Client: The target is bacterial DNA-directed RNA polymerase subunit omega: MRLEQLTAKALETANIDRYQLAIAVAKRSEELLNGATTKLNVDVKKAKTADIALMEIAEGHITVKGFVNRD

The starting nanobody is: EVQLVESGGGVVQPGRSLRLSCAASGFPFSNYLMHWVRQAPGKGLEWIGNIVIPDLIFYNPSLKSLVTISRDDSTNTLYLQMNSLRAEDTAIYYCARHRVSPPPRFYWGKGTLVTVSS

The two are predicted to dock like this:
């Protein structure tokens, strides 16, 4: 699946705007860098963690409700 | 050590275009949210936009038609393309790495000066 299609799917799946998605991807990417595991069948050490994060959000593996306190 | 070094600034005439670069080192660049911010003389910081992956870019609505942000993760470089430059675009332009995880933090570059002058 192309990156543009993944972004569109992630926006739809998480029901968020592009800014919120950018923040969610960045946050999850940092978690993966710090040793978080993924349910995706990918090698975290061989792939970009930002791409993994985008895929996780698009597939619904990661809930994007860390914006509950949007200050 | 996180380092961000902006380049490409200088004196340009109104109506011209300019591309700024931000060279990143000391961190896994491709995995982080990056911003461009500028500060005109005597004014506060103005956010230009951000990018986390090449196709996920968000712009300040007031600048959207004038700027394009891109990144080349193979060379650890962030870019800002500016078109139809005006005197009010005179500013120091900074790139920044955004740590989103607590505690949230920005890591700033040194800045590059752009002067738009006839």

Consultant: All structures and binding effects here are computed predictions, with no experimental test behind them.

Client: Numbering each chain sequentially, how does the binder mutant F58M/V100K rank against the start?

Consultant: Far below it in predicted binding. In the starting binder, F58 rests on target Y19, while V100 lies against target A26 and K27 and makes a backbone hydrogen bond to E30. The mutant has no reliable pose, but a lysine beside target K27 may be repelled.

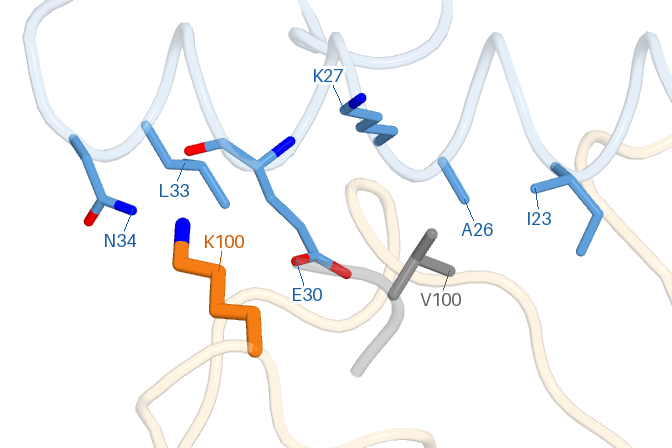
V100K, overlaid on the earlier pose near target A26, K27 and E30, with the old side chain gray, the new one orange and target residues blue. Here and below, any dashes link polar atoms that lie close in one sampled model; the text goes by what most predictions agree on, which may be fewer bonds.

Client: Does N31S/H98K/V100W make it a weaker binder?

Consultant: Yes, a much weaker one, as predicted. Binder N31 normally hydrogen-bonds to target S29 and T49, H98 grazes target I23 and E30, and V100 sits against the same helix. The mutant cannot be placed with confidence, so no single mutation can be blamed.

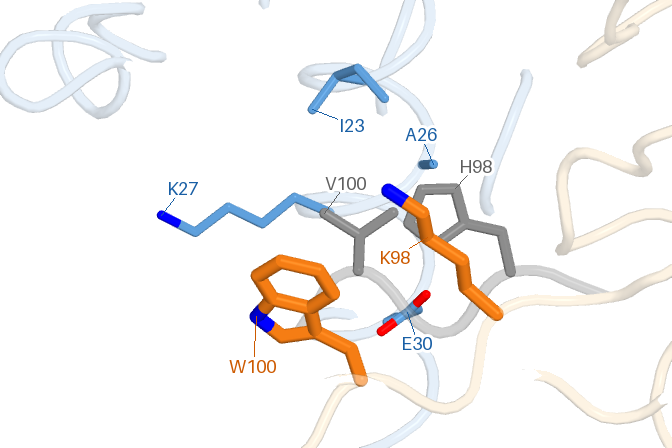
V100W and H98K, overlaid on the earlier pose near target I23, A26, K27 and E30.

Client: Is V52L/F58E likely to gain or lose affinity?

Consultant: Neither; predicted affinity holds, and the start remains the running best. Binder L52 covers target A22, V25 and A26 as valine does, E58 still meets target Y19, and binder D55 gains a salt bridge to target R18. Position 58 apparently can do without an aromatic ring.

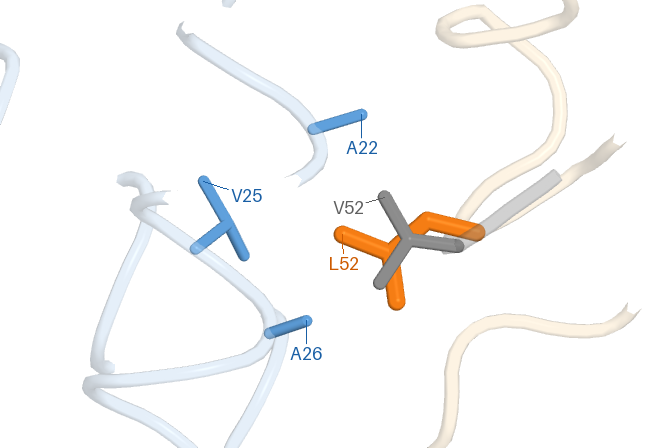
V52L beside target A22, V25 and A26.

Client: Is binding enhanced by N31Y/L56Y/F58W?

Consultant: No, predicted binding is diminished. These mutations enlarge the binder residues facing target T49, L21 and Y19, respectively. Three bigger aromatic side chains may crowd the interface, though the new arrangement is too uncertain to show it.

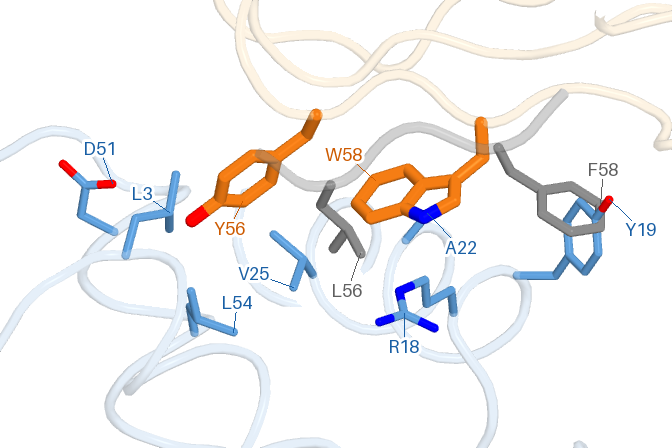
L56Y and F58W near target R18, Y19, A22 and V25.

Client: With V100W/S101H, would the binder hold on more firmly?

Consultant: No, less firmly, according to the prediction. Binder V100 and S101 both hydrogen-bond to target E30 through their backbones, and the serine hydroxyl adds another bond. Bulky replacements may disturb that grip, but there is no dependable pose to confirm it.

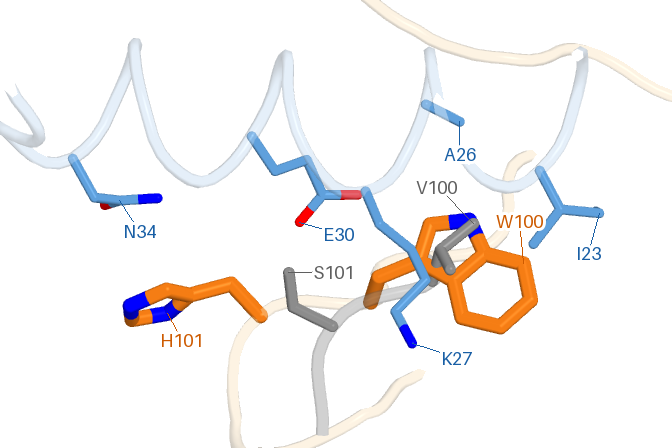
V100W and S101H near target A26, K27, E30 and N34.

Client: Where does D55L/V100F rank against the running best?

Consultant: Above it in predicted binding, so both mutations carry forward. Binder F100 keeps valine's contacts and also lies against target I23 and E30. Binder L55 gives up aspartate's hydrogen bonds to target E4 and T7, but still touches L3 and E4 and keeps its backbone bond to R18. Binder S101 gains a bond to target N34. Broader nonpolar contact plausibly helps, though the two mutations' shares cannot be separated.

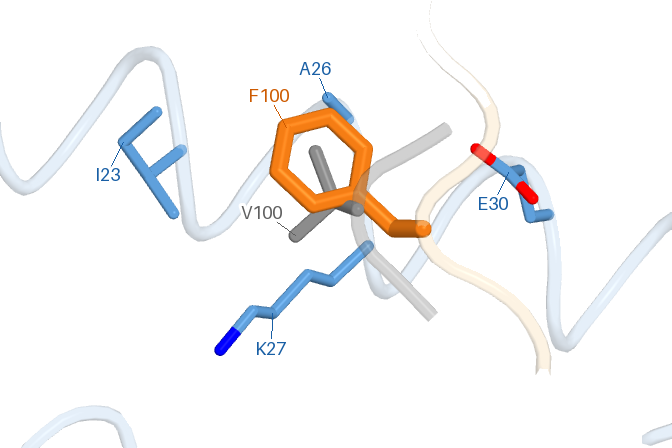
V100F beside target I23, A26, K27 and E30.

Client: Does V52Y/R99K/S101R weaken binding?

Consultant: Yes, the predicted weakening is large. Binder V52 faces target A22 and A26, where tyrosine may not fit, and S101R removes a hydroxyl that bonds to target E30 and N34. Binder R99 hardly reaches the target. With no trustworthy mutant pose, these explanations are tentative.

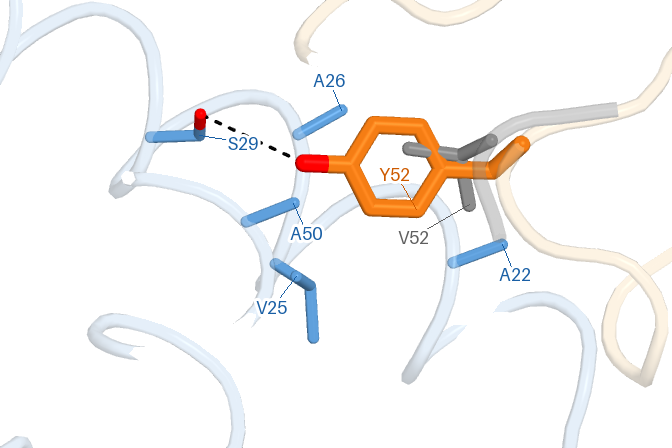
V52Y near target A22, V25, A26, S29 and A50.

Client: Should I expect S30D/H98E to gain or lose affinity?

Consultant: Expect a large loss. Binder S30 touches target K48, so aspartate might seem a natural partner, but H98E puts a negative charge near target E30. Repulsion there is one possibility; the mutant's contacts are unresolved.

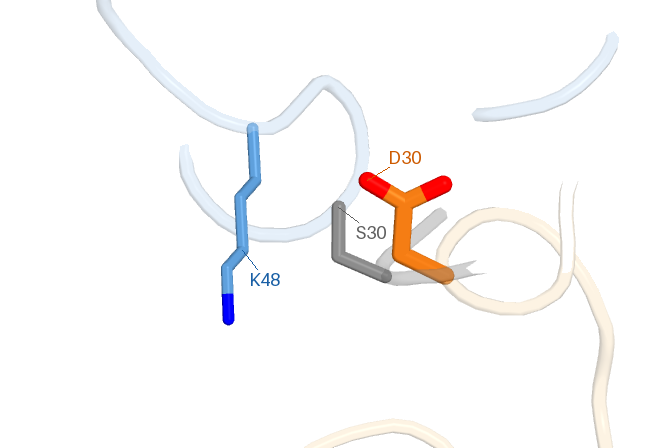
S30D beside target K48.

Client: Does L55M/F58V/R99S enhance binding?

Consultant: Yes, predicted binding is enhanced, and this becomes the running best. Binder M55 keeps target E4 and the backbone bond to R18 but leaves L3. Binder V58 keeps target R18 and Y19 but leaves A22, and S99, like the arginine, only skims target E30. Binder W47 now meets target Y19, and V52 meets target V25. These mixed changes do not clearly explain the gain.

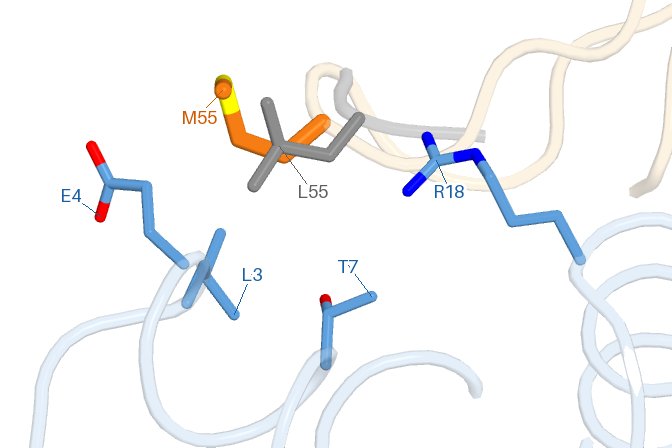
L55M near target L3, E4, T7 and R18.

Client: Would L56F/H98Q/F100N give a firmer hold?

Consultant: No, the computed hold is far looser. Binder L56 nestles against target R18, L21 and A22, and F100 covers target I23, A26 and K27, while H98 is marginal. No convincing pose emerges, but asparagine presumably sacrifices the ring's nonpolar contact, and F56 may be too big.

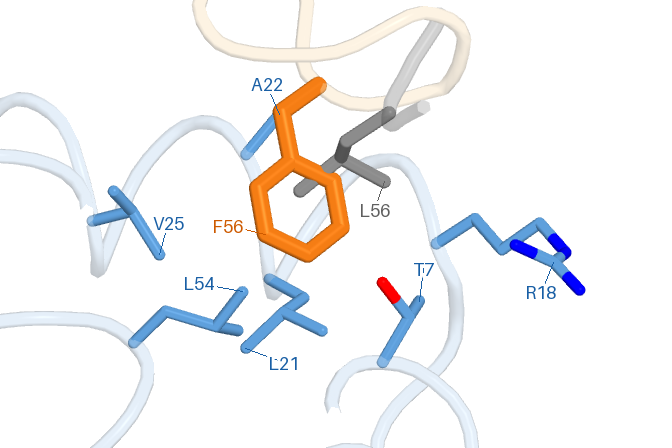
L56F near target R18, L21, A22 and V25.

Client: How should V52I/I53T be ranked?

Consultant: Above the running best in predicted binding, and both mutations are kept. Binder I52 retains target A22 and A26 and trades V25 for A50, while position 53 stays at the fringe. Binder P54 and M55 both gain contact with target L3. The loop may sit better overall, with neither mutation isolated as the cause.

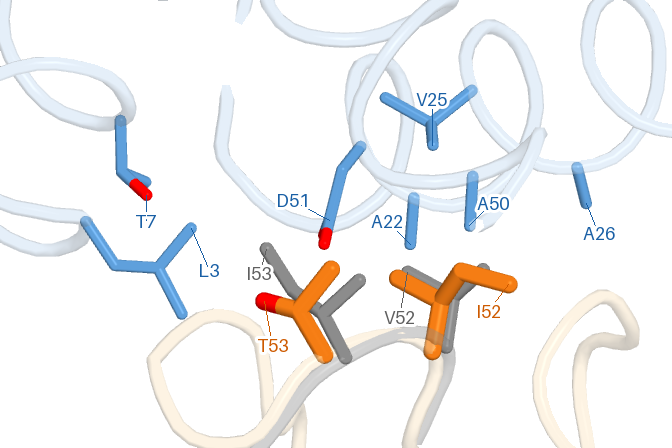
V52I and I53T near target L3, A22, V25, A26 and A50.

Client: Is N31R/I57L a weaker binder?

Consultant: Yes, far weaker in the prediction. Binder R31 keeps the backbone bond to target S29 and touches L33 and T49 there, but loses asparagine's hydrogen bonds to the T49 backbone and side chain. Binder position 57 only brushes target R18 either way, so the lost bonds are the likelier cause.

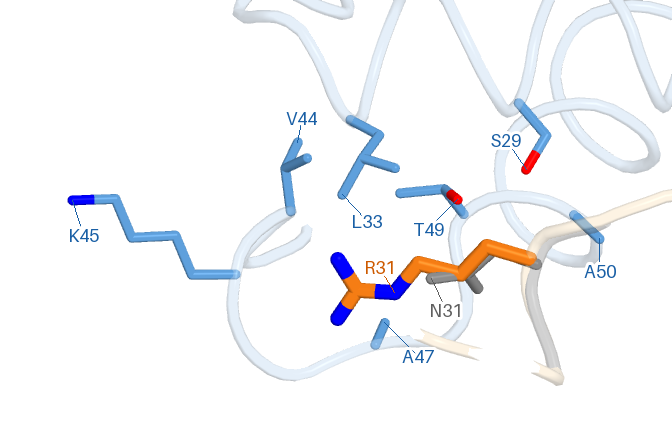
N31R near target S29, L33 and T49.

Client: Is affinity likely to rise or fall with N50W/L56V?

Consultant: It is predicted to fall sharply. Binder W50 presses on target Y19 and I23, where asparagine makes little contact, but binder W47 loses Y19. The shorter V56 keeps target L21 and A22 and loses R18. The new ring may simply displace a useful contact while valine leaves a gap.

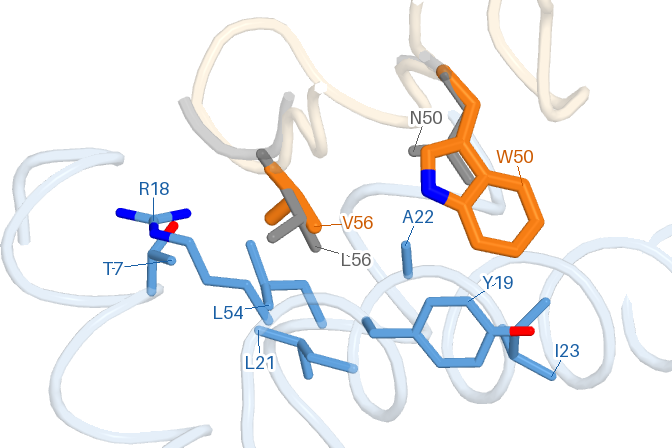
L56V and N50W near target R18, Y19, L21, A22 and I23.

Client: Is binding enhanced by S30Y/Y32L?

Consultant: No, modelled binding is diminished. Binder Y30 touches target K48 just as serine does, but L32 scarcely reaches target E30 and L33, which the tyrosine covers. Binder P28 also loses target L33, and binder R71 ends up near the like-charged target K48. Both the thinner packing and that repulsion could contribute.

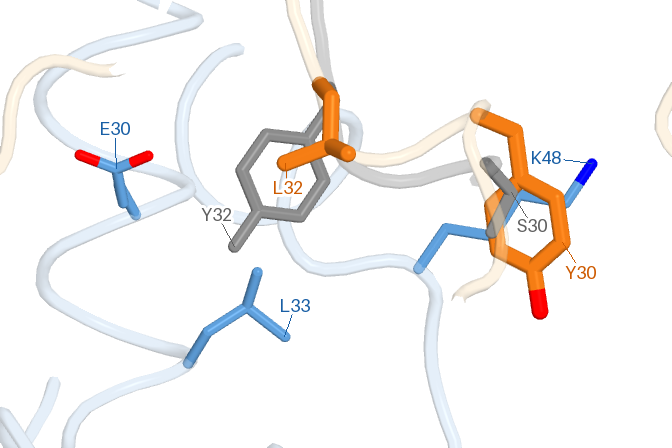
S30Y and Y32L near target E30, L33 and K48.

Client: Would the binder grip more firmly with I52L/V58W/S101Y?

Consultant: No, much less firmly, as modelled. Binder Y101 lies against target E30 and N34 and keeps its backbone bond, but serine's side-chain bond to E30 is gone. Binder L52 swaps target A26 and A50 for V25, and W58 loses target R18. Each site gives something up, so the damage may be shared.

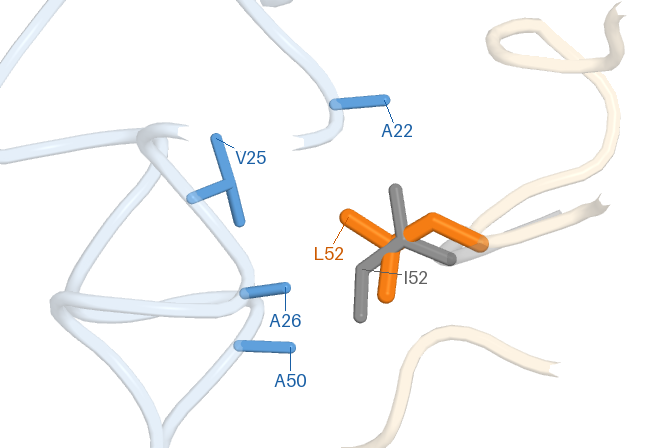
I52L beside target A22, V25, A26 and A50.

Client: How does N31R/L56D/S101T compare with the running best?

Consultant: Its predicted binding falls far below. The pose is uncertain, but N31R again removes the amide that bonds to target T49, and L56D puts a charge where leucine meets nonpolar target L21 and A22. Either could be costly, and the effect of S101T on the bond to target E30 is unknown.

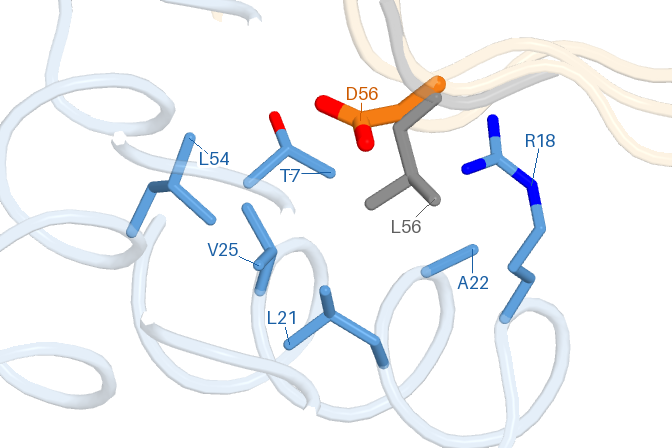
L56D, overlaid on the earlier pose near target R18, L21 and A22.

Client: Does N31I/P54W make the binder weaker?

Consultant: Yes, predicted binding drops steeply. Binder I31 lies against target S29, E30, L33 and T49 but makes none of asparagine's hydrogen bonds. Its neighbors S30 and Y32 lose target K48 and L33, respectively, while binder W54 touches target L3 as proline does. Nonpolar contact seems a poor substitute for the bonds at 31.

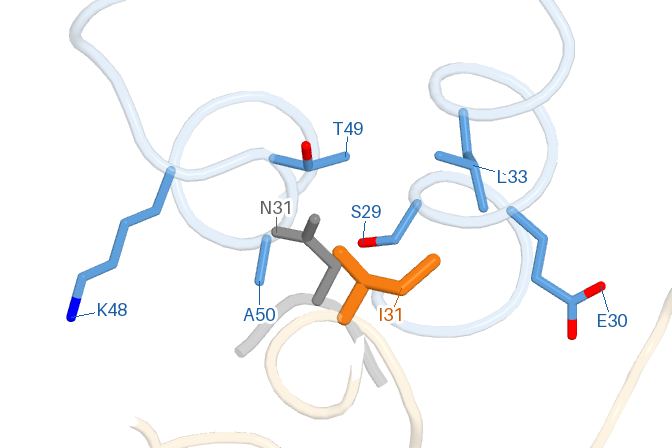
N31I near target S29, E30, L33 and T49.

Client: Would N31S/I52F/S101N gain or lose affinity?

Consultant: It is expected to lose affinity. Binder S31 still bonds to target S29 and the T49 side chain but misses the T49 backbone. Binder F52 trades target A22 for V25, and binder D73 loses its salt bridge to target K48. N101 bonds to target E30 and N34, apparently without making up the difference.

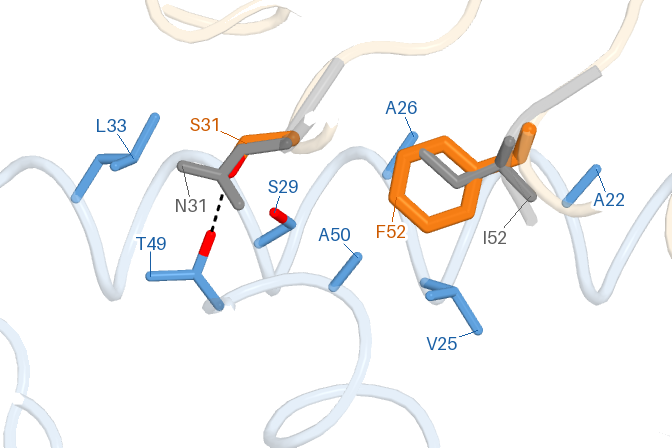
N31S and I52F near target A22, V25, A26, S29, T49 and A50.

Client: Does P54D/S99D enhance binding?

Consultant: No, computed binding is diminished. Binder D54 largely loses proline's contact with target L3, although binder T53 picks that residue up. Binder D99 only skims target E30, as serine does. Aspartate may suit neither a leucine neighbor nor a nearby glutamate.

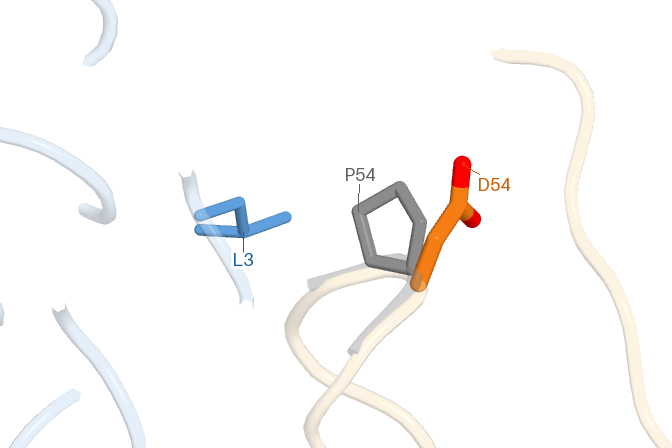
P54D beside target L3.

Client: Which design is best overall?

Consultant: The one carrying V52I/I53T/D55M/F58V/R99S/V100F, which has a confidently modelled interface and is predicted to bind far better than the start: EVQLVESGGGVVQPGRSLRLSCAASGFPFSNYLMHWVRQAPGKGLEWIGNIITPMLIVYNPSLKSLVTISRDDSTNTLYLQMNSLRAEDTAIYYCARHSFSPPPRFYWGKGTLVTVSS

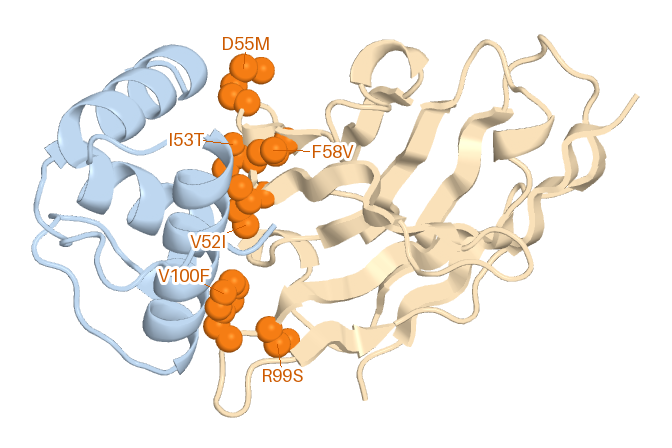
The whole final complex, with the target pale blue, the binder pale orange and the side chains that differ from the start as orange spheres.

Client: What does this target want from a binder?

Consultant: The predictions favor well-fitted nonpolar side chains along the target helix that carries A22 and A26, flanked by small polar anchors. One anchor is binder N31, whose amide bonds to both the backbone and side chain of target T49. The other is binder S101, which joins the backbone of residue 100 in holding target E30. Every mutant replacing N31 or S101 fares worse, though always with other mutations alongside.

For packing, they favor binder I52 over target A22 and A26, L56 against target R18, L21 and A22, and F100 across target I23, A26 and K27. Binder P54 and M55 cover target L3, and valine suffices at 58, sharing target Y19 with binder W47. Binder Y32 on target E30 and L33, and binder D73 paired with target K48, also look worth preserving.

They disfavor aromatic residues at binder 52 and 56, a shorter or charged residue at 56, tryptophan at 58 or 100, lysine or asparagine at 100, and acidic residues near target E30. Because the mutations come in groups, these preferences are inferences, but added bulk repeatedly fails to pay when an existing hydrogen bond is lost.